Engineer: This site on DNA polymerase IV from Halolamina mixes exposed backbone, small residues, aromatic rings and charges. How does a binder grip it while repaying the cost of stripping water from polar groups?
The target: MEETGPEVEEEAAEATEHSPPVDEIKGIGPAYSERLAEIGIETVADLRGGDAAEIAERTTAPEGTVQKWIDRADDWD
The starting minibinder, 86 residues: SPEEREAERRLRAALADAEPLLEDLELDEDDAVEQAALLYRQYRERYGLEGEAMIRRFARAVARRLGYPEETIERIVERVARRLMQ

Co-folded model of the target and the binder:
């Protein structure tokens, strides 16, 4: 069901519960997967909704690297 | 000297703390510079790292760990030092 009588794009919010874990994204290994989980980012959908600068600061990662992770989450099949 | 031995211990502790993070990441040179600077700022206080020489030693160790050839390592070190000492 992609519609809800509208162009409601309830995209990421609803997919979060069934979204793959973030460690499936290229470039996110065990150490960063754990750090992301500690700040509430456990799934591809969670990462997609995140802010690159904030995540970078909270996980001690380059913002450009985190933005690449978010881009990959956006392109997730 | 005792001071040099203590500085080396602190540097080694900081690098050990950094290792899992460096192992995880795929970094281009710009991001490697940023990561080394970020880690140093955080570890400087945590491990008591002091002085320009320590910045350069830390940055060199990080760049070497990331597998860069020597010319690139020295460029990264200079970029990190410039960023942290401004």
């Amino acid at each position: 069901m992609e519609e809800t009588g509208p162009e409601v794009e309830e995209e990421a919010a609803e997919a979060t519960e069934h979204s793959p874990p973030v460690d499936e994204i290229k470039g996110i290994g065990p150490a960063y997967s754990e750090r992301l989980a500690e700040i509430g980012i456990e799934t591809v959908a969670d990462l997609r909704g995140g802010d690159a600068a904030e995540i970078a600061e909270r996980t001690t990662a380059p913002e450009g690297t985190v933005q690449k992770w978010i881009d990959r989450a956006d392109d997730w099949d | 000297s005792p001071e040099e031995r203590e500085a080396e211990r602190r540097l080694r502790a900081a690098l050990a703390d950094a290792e899992p993070l460096l192992e995880d990441l795929e970094l281009d040179e710009d991001d490697a510079v940023e990561q080394a600077a970020l880690l140093y700022r955080q570890y400087r206080e945590r491990y008591g790292l002091e002085g320009e020489a320590m910045i350069r030693r830390f940055a060199r160790a990080v760049a070497r760990r990331l597998g860069y050839p020597e010319e690139t390592i020295e460029r990264i070190v200079e970029r990190v030092a410039r960023r942290l000492m401004q």

Analyst: Two binder helices and their connecting loop cover the site. All structures and binding effects here are computed, not measured, and may be mistaken.

Engineer: Does D31->P make this a weaker binder?

Analyst: Yes, far weaker in prediction, with no reliable pose. The binder's D31, in helix 2, rests on target P62 and hydrogen-bonds to T65, backbone included. Proline cannot make those bonds, which probably explains the loss.

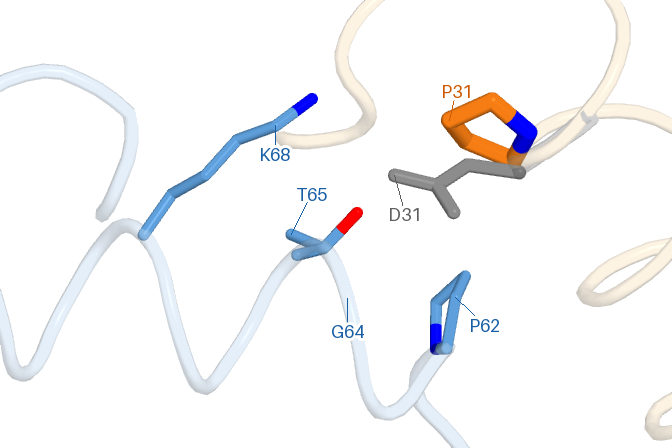
D31->P overlaid on the earlier pose near target P62 and T65, with the old side chain gray, the new orange and target residues blue. Throughout, dashed lines are the polar contacts of just the one model drawn; some don't hold up in repeat predictions, and the text doesn't count them.

Engineer: Does L25->M/L27->Q/D31->N strengthen binding?

Analyst: No, predicted binding gets much weaker, and the pose is uncertain. The loop leucines cover target Y32, W69 and P62. Reshaping that greasy contact or neutralizing D31 could each be responsible.

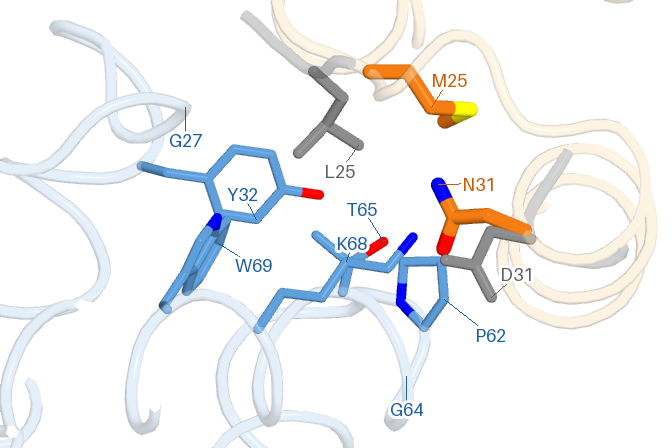
D31->N and L25->M overlaid on the earlier pose near target Y32, T65 and W69.

Engineer: I wonder whether L38->K makes it a weaker binder.

Analyst: Not weaker; stronger, in fact, as modelled. The leucine in helix 2 only grazes the target. Lysine lies against target A61 and hydrogen-bonds to the backbone of A56 and A61, its amine presumably suiting exposed carbonyls. This becomes the incumbent, in which D31 also meets target G64 and K68.

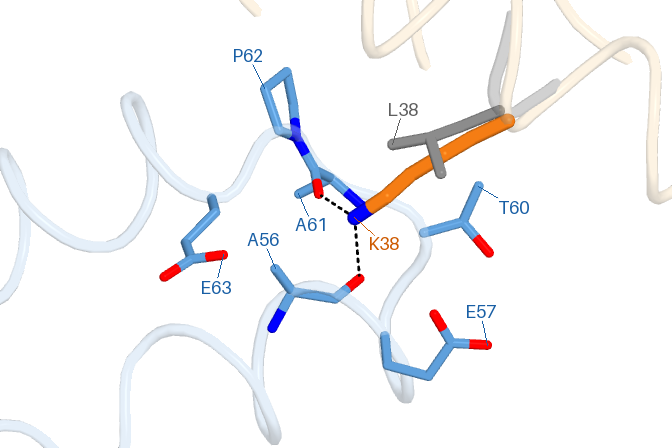
L38->K beside target A56, T60 and A61.

Engineer: Would D24->F/D31->M/E34->S hurt how it sticks?

Analyst: Yes, it's predicted to hurt badly, leaving no trustworthy pose. D24, in helix 1, bonds to the backbone of target G29, A31 and Y32, and E34 to that of E63. Removing these carboxylates along with D31 likely strips away too much anchoring.

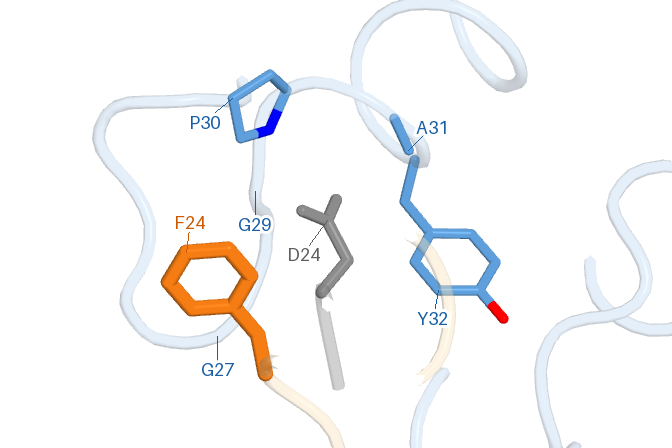
D24->F beside target G29, A31 and Y32.

Engineer: Does D24->Y/L25->I/D31->Y weaken it?

Analyst: Yes, greatly, in a prediction that settles on no pose. Tyrosines probably fit poorly where compact aspartates meet target backbone, though the branched isoleucine may contribute.

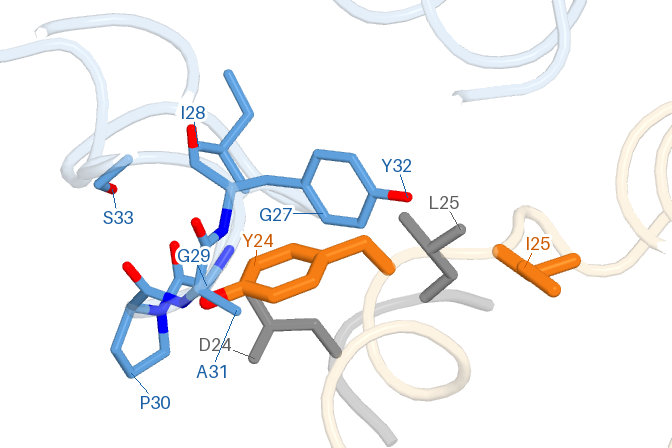
D24->Y and L25->I overlaid on the earlier pose near target G27, G29 and Y32.

Engineer: Does D24->S strengthen binding?

Analyst: No, computed binding gets weaker. Serine gives up the aspartate's backbone bonds and just brushes target G27. The binder's E26 gains salt bridges to target K26 and R72, apparently too little compensation as the loop leucines lose W69 and P62.

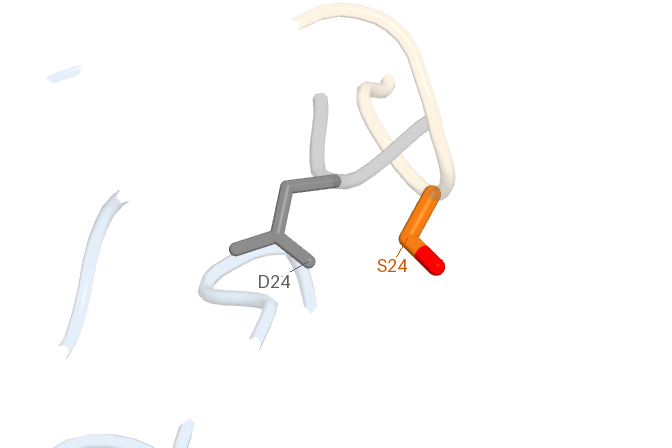
D24->S, with the old binder overlaid on the new pose and no target residue close enough to draw.

Engineer: Might D24->Y/L25->F/E34->Q make it a weaker binder?

Analyst: Yes, a far weaker one in the model, without a dependable pose. Larger rings may crowd the area around target Y32, while glutamine removes the charge near the E63 backbone.

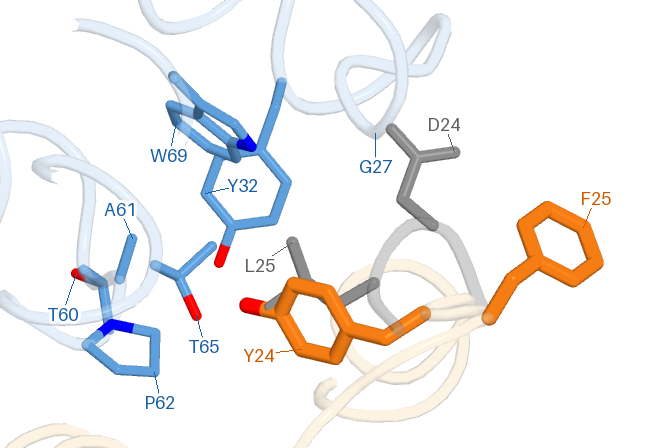
D24->Y and L25->F overlaid on the earlier pose near target Y32 and W69.

Engineer: Would D24->E/Q35->F/Q42->F hurt?

Analyst: Yes, it's expected to hurt. Glutamate retains the aspartate's backbone bonds, but the phenylalanines in helix 2 lose the glutamines' hydrogen bonds to target Y32 and T60. The binder's D28 also loses its salt bridge to K68. Those polar losses plausibly account for it.

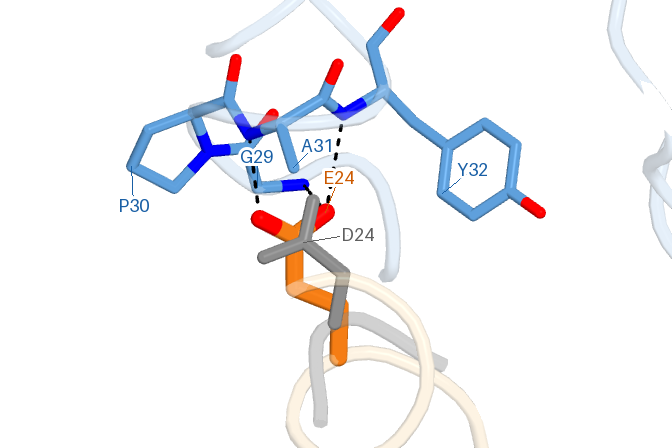
D24->E beside target G29, A31 and Y32.

Engineer: Does D24->W/L27->T/Q42->Y weaken it?

Analyst: Yes, the prediction is weaker. Tryptophan leans on target G29 and P30 without the backbone bonds, threonine leaves P62, and tyrosine loses T60. The new packing seems a poor exchange.

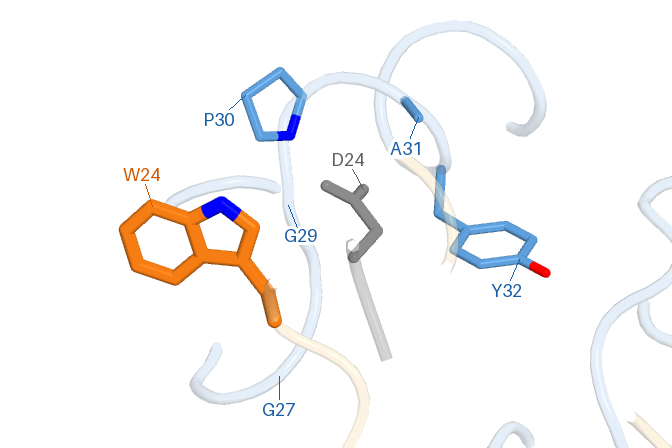
D24->W beside target G29 and P30.

Engineer: Does Q35->K/K38->V/L39->F strengthen binding?

Analyst: No, modelled binding drops sharply, and no pose is convincing. Valine cannot supply lysine's backbone bonds, and Q35's links to target Y32 and T60 are also at stake. L39 has little contact to lose.

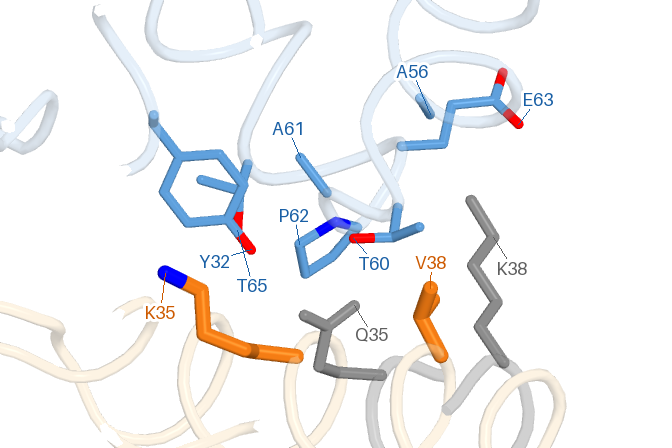
Q35->K and K38->V beside target Y32, A56 and A61.

Engineer: Can you tell me whether P20->R/L21->A/D24->G makes it weaker?

Analyst: Yes, much weaker by prediction, with no firm placement. P20 is peripheral, but L21 covers target Y32 and R35. Trimming both it and D24 probably loosens helix 1's hold.

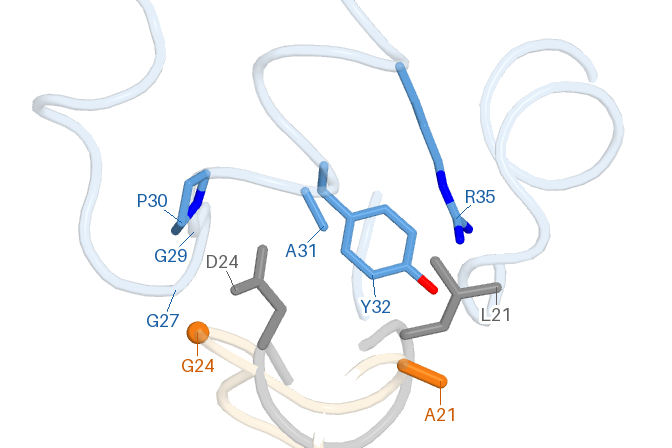
D24->G and L21->A beside target G29, Y32 and R35.

Engineer: Would K38->A hurt?

Analyst: Yes, it's predicted to hurt severely, and the pose becomes unreliable. Alanine has neither the reach nor the amine to bond to target A56 and A61. This lone mutation supports lysine's role as an anchor.

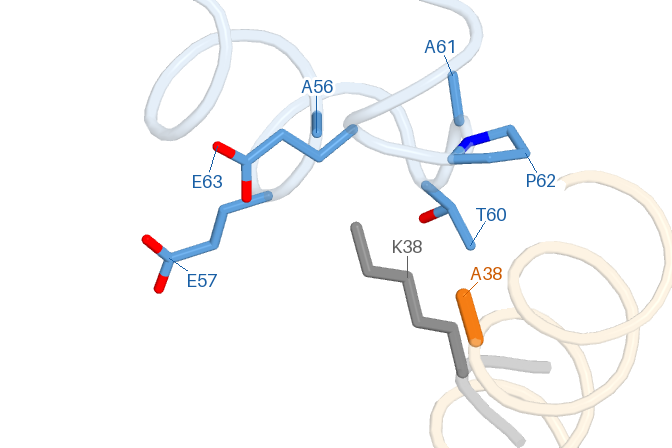
K38->A beside target A56 and A61.

Engineer: Does L22->F/D24->S/Q42->N weaken it?

Analyst: No, it is predicted to bind more strongly and becomes the incumbent. The contacts don't explain this well. F22 makes no lasting contact, while S24 and N42 lose their predecessors' hydrogen bonds. The binder's E23 gains target P30, and E26 pairs with target K26. Since D24->S alone loses, the accompanying mutations apparently matter.

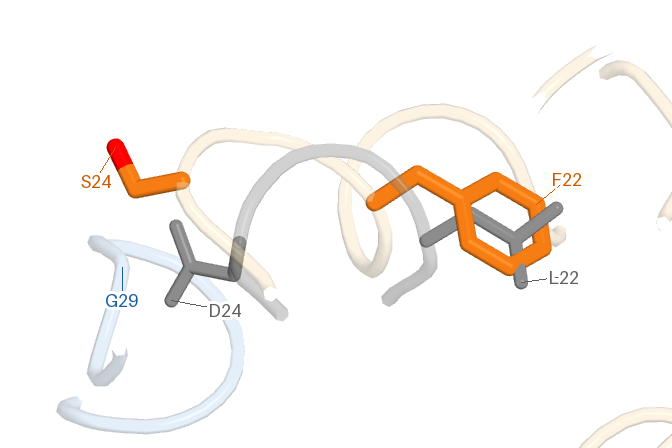
D24->S and L22->F near target G29, with the old binder overlaid on the new pose.

Engineer: Does E26->N/K38->H/N42->S strengthen binding?

Analyst: No, computed binding gets far weaker, with no credible pose. Asparagine cannot keep E26's salt bridges to target K26 and R72, and histidine is probably too short to replace K38. N42 only skims target T60.

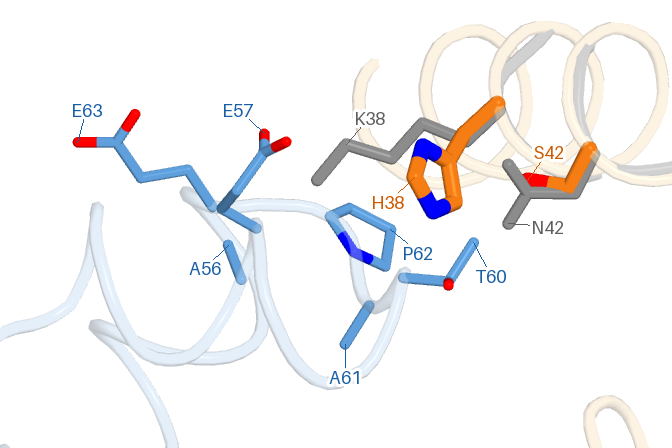
K38->H and N42->S overlaid on the earlier pose near target A56, T60 and A61.

Engineer: I wonder if L21->Y/L25->T/E26->Y makes it a weaker binder.

Analyst: Yes, a much weaker one, as modelled. Y21 adds a hydrogen bond to target R35, but T25 and Y26 disengage, surrendering the Y32 packing and the salt bridges. The loop's losses seem to outweigh the gain.

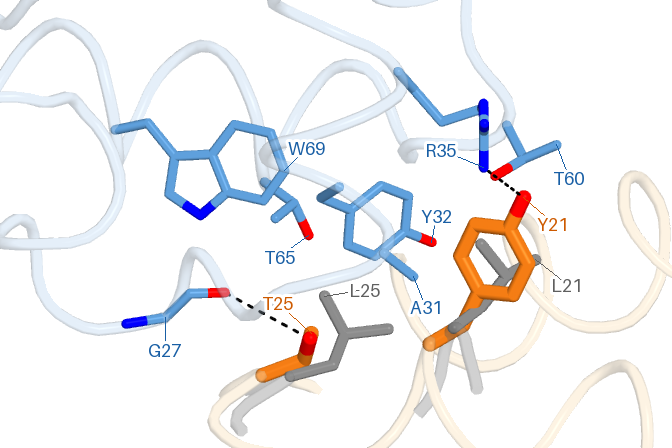
L21->Y and L25->T beside target Y32 and R35.

Engineer: Would S24->D/K38->A/N42->K hurt?

Analyst: Yes, it should hurt considerably. The restored aspartate fails to recover its backbone bonds, A38 loses contact, and K42 hardly reaches target T60. A lysine one turn along appears to be no substitute for K38.

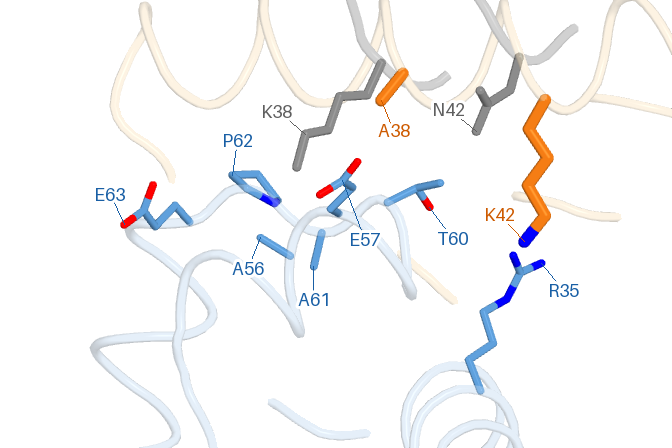
K38->A and N42->K beside target A56, T60 and A61.

Engineer: Does S24->I weaken it?

Analyst: Yes, the prediction is far weaker. Unlike serine, isoleucine presses against target Y32 and T65, and the binder's E23 gains backbone bonds. But L25 loses Y32 and L27 loses P62, suggesting that the bulk displaces the loop.

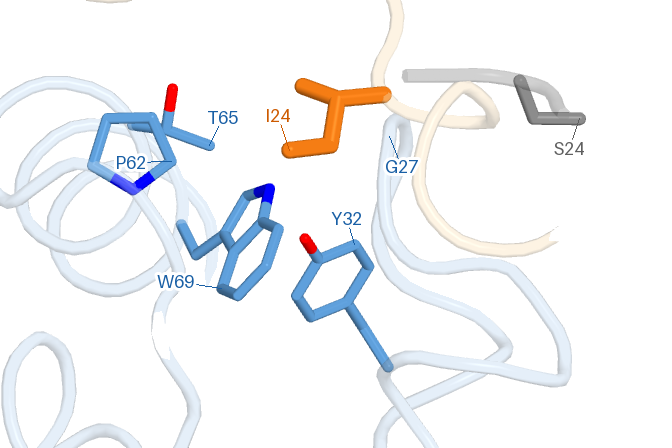
S24->I near target Y32 and T65, with the old binder overlaid on the new pose.

Engineer: Does L21->M/L27->Q/Q35->W strengthen binding?

Analyst: Yes, it strengthens predicted binding and becomes the incumbent. M21 keeps target Y32 but drops R35, and Q27 leaves the interface. W35 loses the T60 backbone bond yet still packs against P62 and hydrogen-bonds to Y32, a bond phenylalanine cannot offer. S24 now bonds to the backbone of target G27 and G29. No mutation can be credited individually.

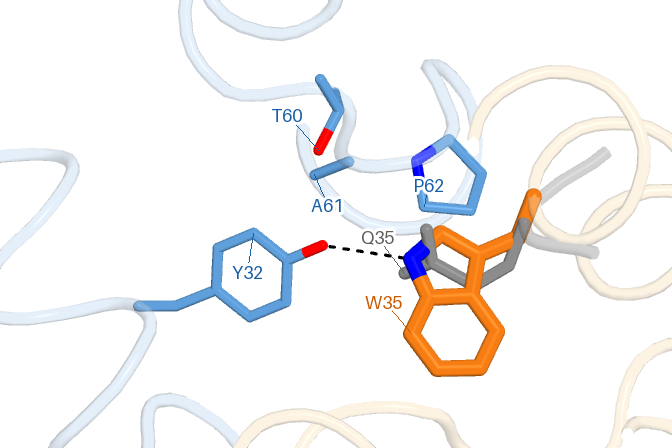
Q35->W beside target Y32 and P62.

Engineer: Which design comes out best?

Analyst: This last one, carrying L21->M/L22->F/D24->S/L27->Q/Q35->W/L38->K/Q42->N. Its modelled interface is confident, and its predicted binding is far better than the starting design's.
The final sequence: SPEEREAERRLRAALADAEPMFESLEQDEDDAVEWAAKLYRNYRERYGLEGEAMIRRFARAVARRLGYPEETIERIVERVARRLMQ

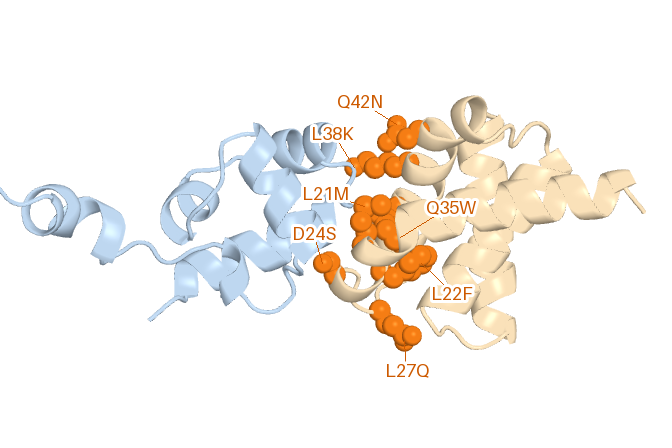
The final complex, target pale blue and binder pale orange, with side chains that differ from the start as orange spheres.

Engineer: What does this target want from a binder?

Analyst: The predictions favor polar anchors on its exposed backbone. The clearest is the binder's K38, reaching target A56 and A61. D31 at target T65 and K68 also looks important, since every variant replacing it loses heavily, though only proline is tested alone.

They also favor keeping the binder's acids: E26 for target R72, D28 for K68 and E34 for the E63 backbone. Around target Y32 and P62, the best design uses nonpolar M21 and L25, plus W35, a ring that can donate a hydrogen bond.

Position 24 does best small and polar, as aspartate initially or serine alongside F22 and N42. The predictions argue against bulky hydrophobic residues there, proline at 31, and side chains at 38 that lack lysine's reach and charge.